The target is an alpha/beta hydrolase from Streptomyces.

Target sequence: MVLVAPAPPAPVGVTHEFQEALAHAYDNDDTIGRSIDLVLTNGELSAEARRQVHEDSSRAGETARMAWPRQALVENFADRVGAISVPVLVLAGSDDKVDPPRILREHLLPLIPTATLAELGGTGHLSPLEVPDRIASHLGAFIARL

Starting minibinder sequence: MTREELYQKRLRLYFMLRNGAPADEINDASRELMRDSKDFMKEHGITPLELLHILFSHYSLDDFFHFQAP

Computed backbone of the complex, before any changes:
């Protein structure tokens, strides 16, 4: 299993302010745009990919937008992930501001003994759009080992 | 298997992780997706990059806050 920029399965020590900012990331075109450029990426997303994320985010339902960031950050399902026994590769952007490599090493990897983590240098949270060739290289290598 | 069927299997695994399905079901679905992805690449002669484009053909902010699988 390859996890790309995954959320940790247990609550992490995120501030209430950051949690509220994520909950409002989709409120309008301006907040969506700022979230993409300042939080979700290192600002180097292609214009086409940026437009695709913006459009898809604008179509998301309000309930999903408001509940999802808060729920994902505070939900605790560590008991469920601890029984995962397949090989797991975590791909984490070194510049990811949402789920940084340090947080994943501290809160995700200890729960999944079969997991390893590879850092994607110069990469934010939207790594499949930021560095598709690097994701594909890791995916191909992982599939080849099975 | 079609491109759409493979994408739907990836999406199903994503929601199983998001909703906290039993670990044995997650393990089985993960093994199935990996096997089907490998066979799909071989059958259609596609690259890992082309596979990535199939698996991530739709995109939203919600996809980045949960476990994702190939």
């Amino acid at each position: 299993m390859v996890l790309v920029a995954p959320a940790p399965p247990a609550p992490v020590g995120v501030t209430h302010e950051f949690q509220e900012a994520l909950a409002h990331a989709y409120d309008n075109d301006d907040t969506i745009g700022r979230s993409i450029d300042l939080v979700l990426t290192n600002g180097e997303l292609s214009a086409e990919a940026r437009r695709q994320v913006h459009e898809d985010s604008s179509r998301a339902g309000e309930t999903a937008r408001m509940a999802w960031p808060r729920q994902a950050l505070v939900e605790n399902f560590a008991d469920r992930v601890g029984a995962i026994s397949v090989p797991v590769l975590v791909l984490a952007g070194s510049d990811d501001k949402v789920d940084p490599p340090r947080i994943l090493r501290e809160h995700l990897l200890p729960l999944i003994p079969t997991a390893t983590l590879a850092e994607l240098g110069g990469t934010g949270h939207l790594s499949p759009l930021e560095v598709p060739d690097r994701i594909a290289s890791h995916l191909g290598a992982f599939i080849a080992r099975l | 298997m079609t491109r759409e069927e493979l994408y739907q299997k990836r999406l199903r695994l994503y929601f199983m992780l998001r909703n906290g399905a039993p670990a044995d079901e997650i393990n089985d679905a993960s093994r199935e997706l990996m096997r089907d992805s490998k066979d799909f690449m071989k059958e259609h002669g596609i690259t890992p990059l082309e596979l990535l484009h199939i698996l991530f053909s739709h995109y939203s902010l919600d996809d980045f806050f949960h476990f994702q699988a190939p």

All structures and binding effects described here are computed, and none has been measured.

## Mutant 1: S30I

The S30I mutant is predicted to bind the target far less tightly than the parent, here the starting design. In binder helix 2, S30 rests against target M1. With isoleucine, the model cannot place the binder reliably, which suggests too little room for a branched side chain. S30 stays.

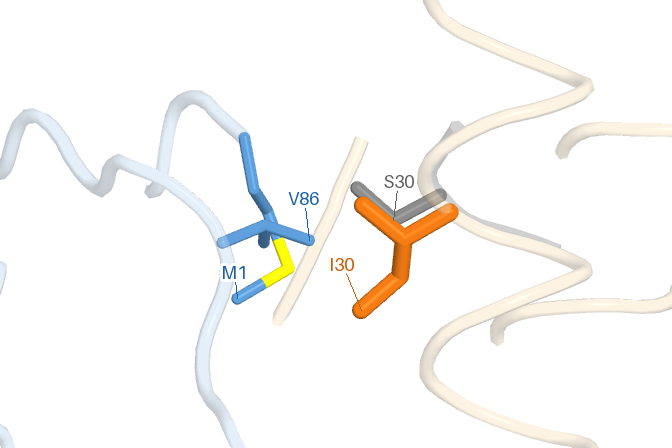
S30I near target M1 and V86, with the old side chain gray, the new one orange and target residues blue. Only one of the repeated predictions is pictured each time, with dashes for its possible hydrogen bonds; the text goes by what most predictions agree on, which may be fewer bonds.

## Mutant 2: H66Q

Predicted affinity for H66Q shows no real departure from the parent. The binder's loop histidine lies against target W68, whereas glutamine only grazes target P6. Binder F64 meanwhile picks up target V53. The ring contact with W68 appears dispensable here, but the edit is not kept.

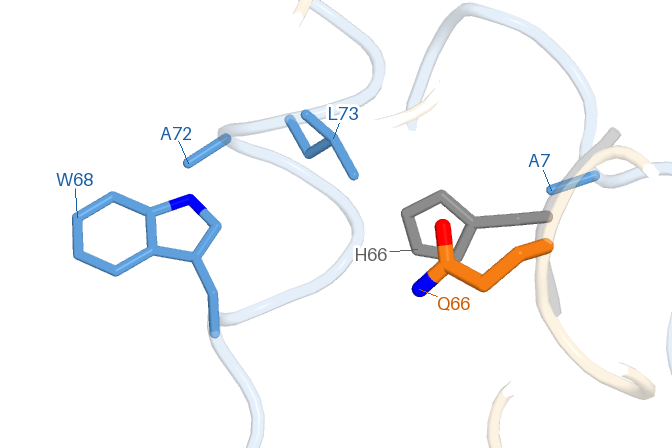
H66Q with target A7, W68, A72 and L73.

## Mutant 3: G20Q

Scored against the parent, G20Q is judged equivalent in predicted binding. The binder's loop glycine scarcely reaches target R80. Glutamine hydrogen-bonds to R80 and the backbone of target L73 and F77, and packs against L73, N76 and F77. The cost of desolvating and ordering a flexible polar side chain may cancel these gains. G20 stays.

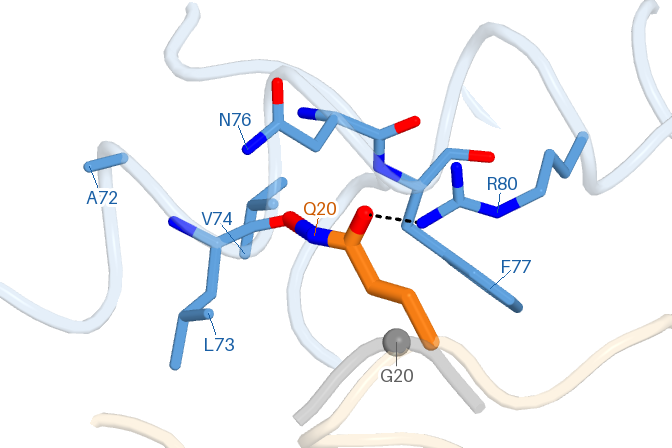
G20Q with target A72, L73, V74, N76, F77 and R80.

## Mutant 4: K38V

Following K38V, the binder is predicted to bind more weakly. In binder helix 2, lysine lies along target I143 and hydrogen-bonds to the backbone of target L146. Valine loses that bond and hardly meets I143, probably because it is too short. Binder R18 also leaves target W68, while binder L61 gains target V53. The edit is dropped.

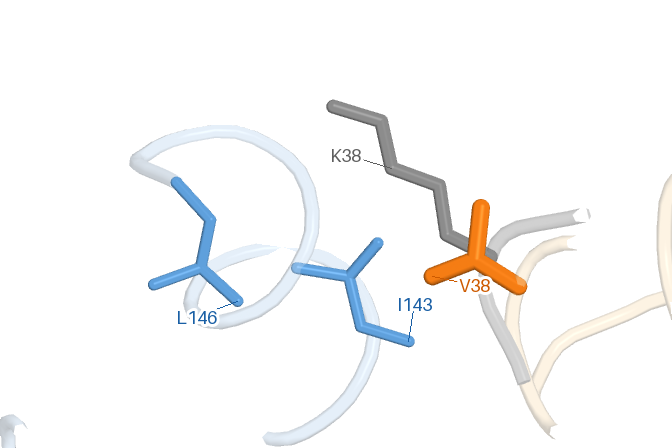
K38V beside target I143 and L146.

## Mutant 5: M34I and D62S

M34I with D62S is probably indistinguishable from the parent in modelled binding. In binder helix 2, methionine spans target F142, I143 and L146, while isoleucine keeps only L146. In helix 4, aspartate's packing and backbone hydrogen bond with target W68 give way to a serine backbone bond with target Y26. New contacts from binder K38 to target I143 and binder F65 to target L40 may offset the losses. Neither edit is kept.

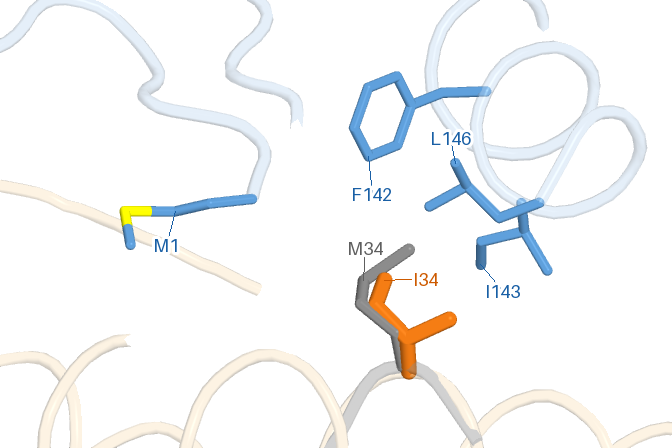
M34I with target M1, F142, I143 and L146.

## Mutant 6: R18V and S60N

Together, R18V and S60N leave predicted binding as it is. Position 18, in binder helix 1, trades target W68 for L73. The loop asparagine at 60 only brushes target D56, which serine packed against, and binder Y59 loses its backbone hydrogen bond to D56. These contacts seem replaceable, although the edits could mask each other. The parent stands.

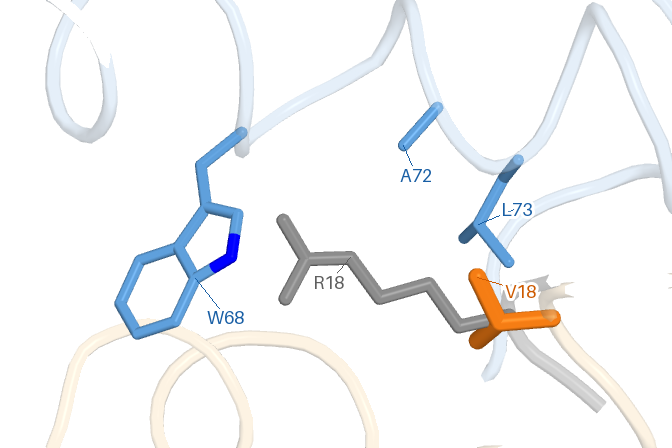
R18V with target W68, A72 and L73.

## Mutant 7: L61V

The L61V mutant is expected to bind about as tightly as the parent. In binder helix 4, leucine contacts target Y26, L40 and S57. The shorter valine gives up L40 but adds a backbone hydrogen bond to S57, and binder H66 loses target W68. Either aliphatic side chain seems to suit this site. L61 stays.

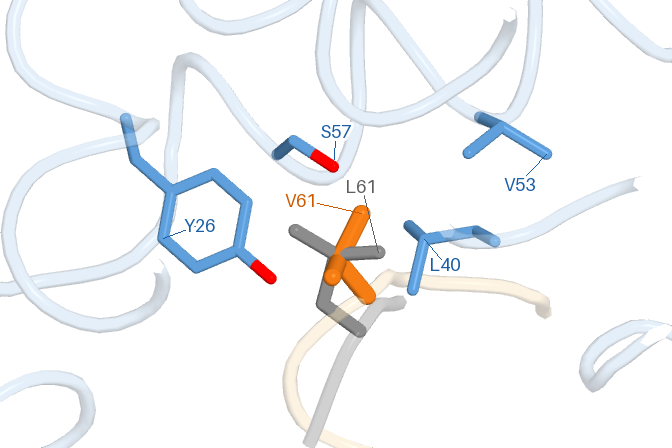
L61V among target Y26, L40, V53 and S57.

## Mutant 8: K38E and D62A

Computed affinity for K38E with D62A is essentially unchanged. Glutamate in binder helix 2 loses the bond to target L146 but still packs against target I143. Alanine in helix 4 leaves target W68 and just grazes Y26 and A64, while binder F56, L61 and F65 gain target V4, I32 and L40, respectively. Set beside K38V, this suggests that reach matters more than charge at 38, though D62A could be compensating. Neither edit is kept.

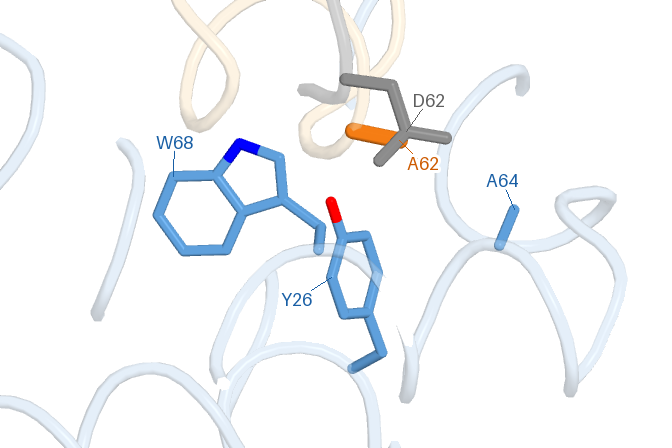
D62A with target Y26, A64 and W68.

## Mutant 9: F64L and F67Y

The F64L and F67Y mutant is judged equivalent to the parent in predicted binding. Leucine in binder helix 4 keeps target L126 and the backbone bond to H125, exchanging H125 packing for V53. In the following loop, F67 contacts target L3, P6, P9, F77 and L108. Tyrosine instead pairs backbones with target V4 and packs against V4, L126 and P128. One largely hydrophobic arrangement apparently substitutes for another, and the parent stands.

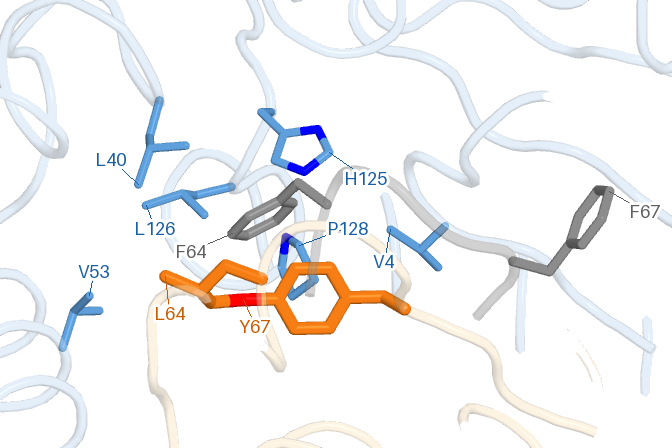
F67Y and F64L with target V4, L40, V53, H125, L126 and P128, the old binder laid onto the new pose.

## Mutant 10: Q68F

Following Q68F, the binder is predicted to bind more strongly. Glutamine in the binder's terminal strand lightly touches target V2, L3 and V4, and phenylalanine only skims target A7. The pose shifts, and binder R18, Y59 and F65 lose contacts with target W68, D56 and V98, respectively. The contacts do not explain the gain. This mutant becomes the parent.

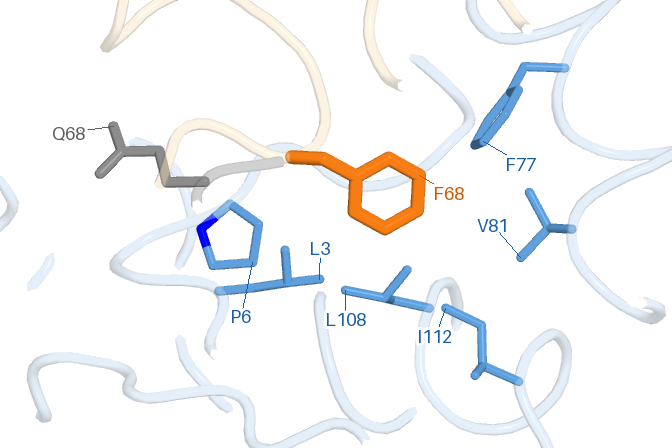
Q68F with target L3, P6, F77, V81, L108 and I112, the old binder laid onto the new pose.

## Mutant 11: S57P

S57P probably binds more tightly than the parent, according to the model. The binder's loop serine has no lasting target contact, and proline merely brushes target Q52. The pose shifts again, with backbone hydrogen bonds forming from binder Y59 to target D56 and binder L61 to target S57. Binder R31 also bonds to target S85. Proline restricts the backbone and may hold the loop in a shape that favors its neighbors' bonds. S57P joins Q68F in the parent.

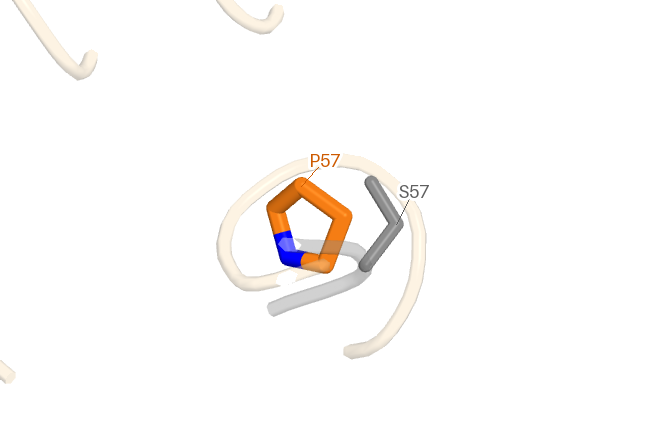
S57P, with no target residue close enough to be drawn.

## Mutant 12: H66V

H66V weakens predicted binding. Valine in this binder loop loses histidine's contact with target W68 and finds no stable replacement. Binder L61 and D62 lose packing against target V53 and Y26, although binder R18 gains target W68 and L73. H66Q gave up W68 without penalty in an earlier parent, so beta branching that disturbs the adjoining helix 4 is a more plausible cause. H66 stays.

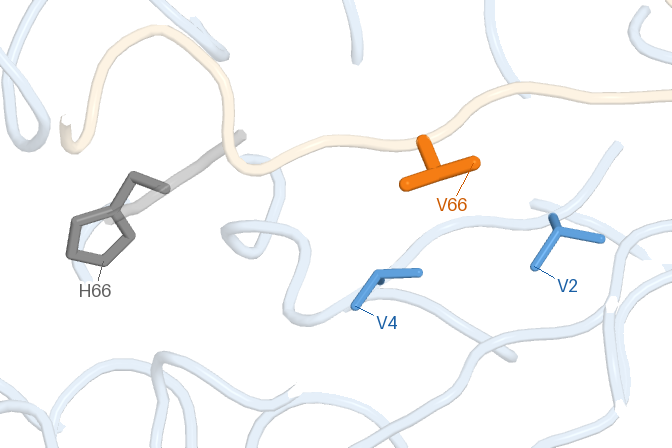
H66V with target V2 and V4, the old binder laid onto the new pose.

## Mutant 13: L17E and S37D

The L17E and S37D mutant is predicted to bind far less tightly than the parent. In binder helix 1, leucine packs against target M1 and F77, while glutamate hardly reaches M1. Position 37, in helix 2, grazes target I143 before and after. The pose shifts, binder I26 loses target I84, and binder L61 and D62 lose backbone bonds to target S57 and Y26. Carboxylates beside hydrophobic surfaces are a likely cause, but neither edit can be singled out. Both are dropped.

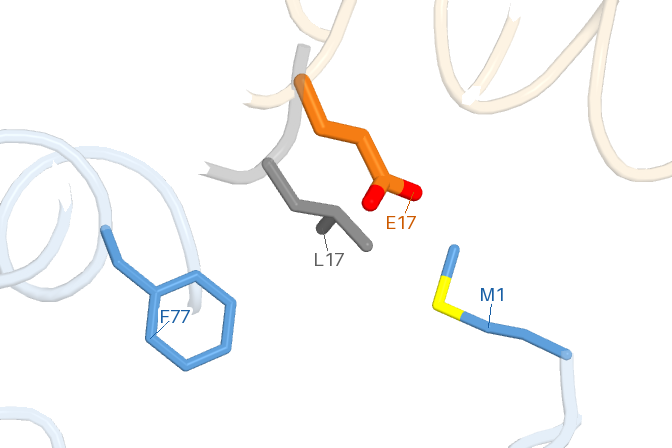
L17E beside target M1 and F77.

## Mutant 14: A23G

Predicted affinity for A23G stays level with the parent. In binder helix 2, alanine's methyl group rests on target A83, while glycine makes only faint contact with target R80 and A83. Elsewhere, binder F65 trades target H125 for Y26, and binder R31 and D62 lose contacts. The methyl seems to contribute little. A23 stays.

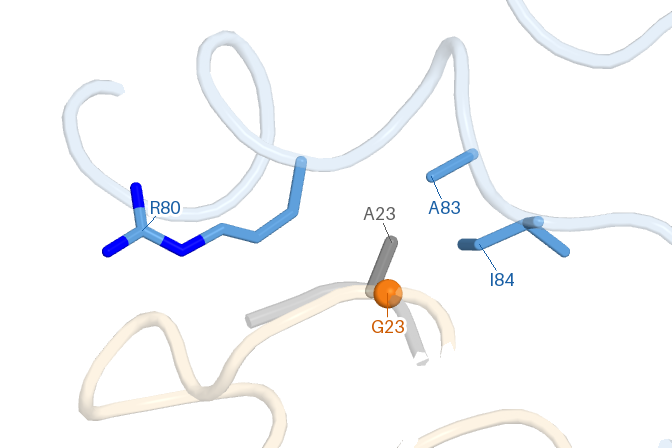
A23G with target R80, A83 and I84.

## Mutant 15: A23V and S30H

Against the parent, A23V with S30H is judged far worse in predicted binding. In the parent's helix 2, A23 meets target A83 and S30 meets target V86. With both enlarged, no dependable pose emerges. Crowding at 30 would fit the S30I result, and the effect of A23V alone remains unknown. Both edits are dropped.

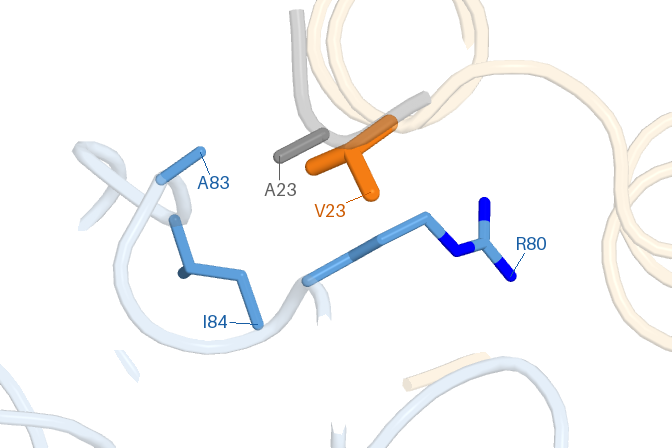
A23V with target R80, A83 and I84.

## Mutant 16: M34V

Following M34V, predicted binding is about as strong as before. Methionine in binder helix 2 contacts target F142 and L146, and valine retains only L146. Binder G20 also loses a backbone bond to target R80. As with M34I, a shorter hydrophobic side chain appears sufficient. M34 stays.

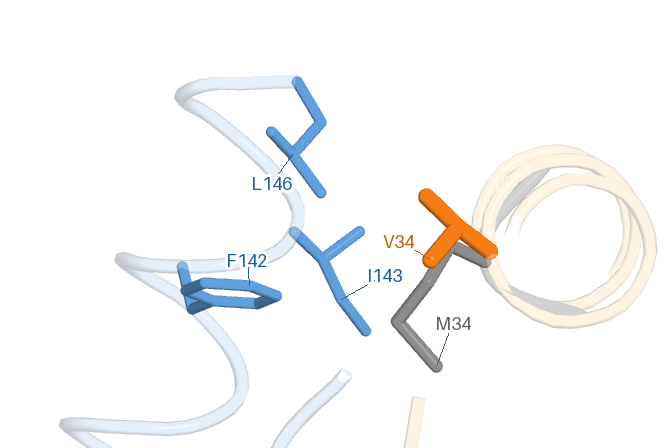
M34V with target F142, I143 and L146.

## Mutant 17: L52E

L52E is probably far looser than the parent in modelled binding. In binder helix 3, leucine packs against target I135, and glutamate contacts both I135 and P132. These nonpolar neighbors offer a carboxylate no compensation for lost water, which likely explains the penalty. Binder Y59, L61 and D62 also lose packing against target Q52, V53 and Y26, respectively. L52 stays.

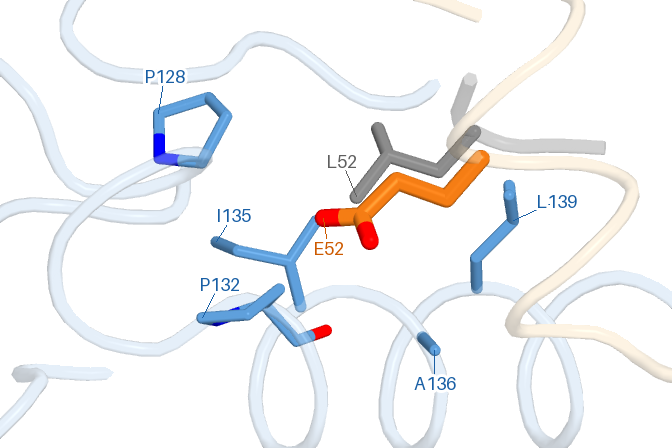
L52E among target P128, P132, I135, A136 and L139.

## Mutant 18: D62A and P70I

Together, D62A and P70I strengthen predicted binding. Alanine in binder helix 4 gives up aspartate's side-chain contacts with target Y26 but keeps the backbone bond. At the end of the binder's strand, proline only grazes target V2. Isoleucine, which has the amide hydrogen that proline lacks, pairs backbones with V2 and packs against target L139. Binder F68 now pairs with target V4, and binder R18 forms a salt bridge with target E75. Better strand pairing is a plausible reason, but neither edit is tested alone. Both are carried forward.

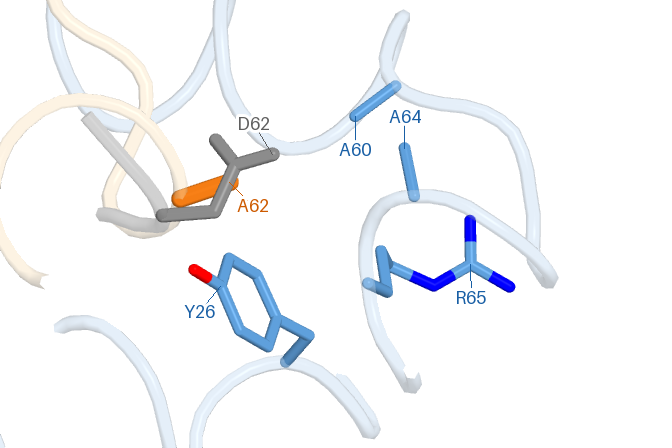
D62A with target Y26, A60, A64 and R65.

## Mutant 19: F65W

The F65W mutant is predicted to bind about as tightly as the parent. In binder helix 4, both rings contact target L22, Y26, L40, W68 and V98, and tryptophan adds a hydrogen bond to Y26. The pocket seems to accept the larger ring without rewarding it. F65 stays.

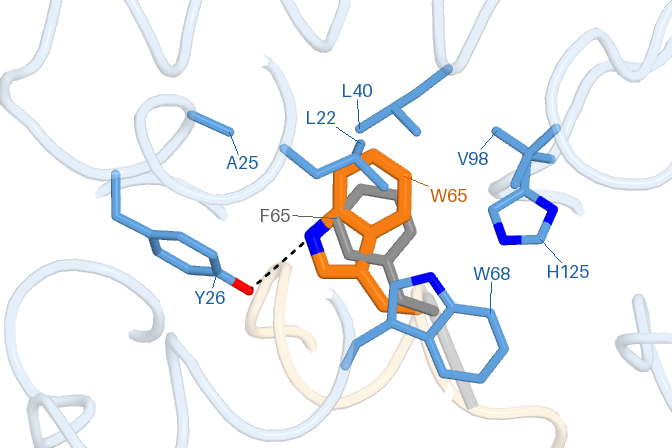
F65W among target L22, A25, Y26, L40, W68, V98 and H125.

## What the predictions favor

The best design is mutant 18, carrying S57P, D62A, Q68F and P70I. It is predicted to bind far better than the starting design, with a confidently modelled interface.

Final sequence: MTREELYQKRLRLYFMLRNGAPADEINDASRELMRDSKDFMKEHGITPLELLHILFPHYSLADFFHFFAI

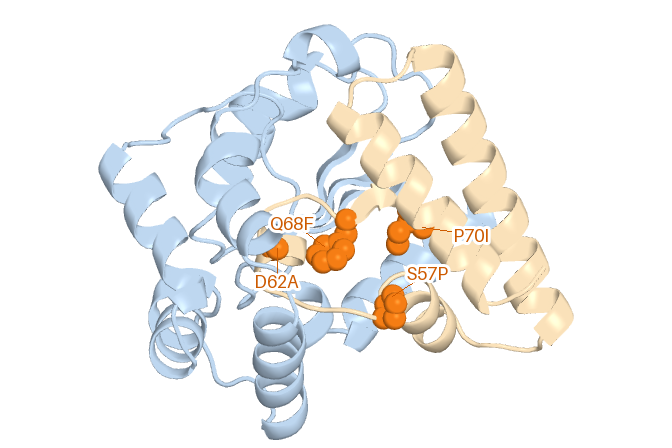
The final complex, with the target pale blue, the binder pale orange and side chains that differ from the start as orange spheres.

The predictions favor a largely hydrophobic interface, supported by backbone hydrogen bonds. Binder helix 4 presents an aliphatic residue at 61 and an aromatic at 65 to the pocket around target Y26 and L40, with F64 against target L126, P128 and L129. Alanine suffices at binder 62, and proline is favored at 57 in the preceding loop. Hydrophobic residues at binder 68 and 70 pair backbones with target V4 and V2.

Binder L17 covers target M1, and L52 covers target I135. In binder helix 2, N27 hydrogen-bonds to target A83 and S85, though it is never varied. Position 34 accepts several hydrophobic side chains, while 38 appears to need enough length to reach target I143.

The predictions argue against bulk at binder 30, valine at 38 or 66, glutamate at 52, and the acidic pair at 17 and 37. Extra side-chain hydrogen bonds, as at 20 and 65, bring no predicted gain by themselves.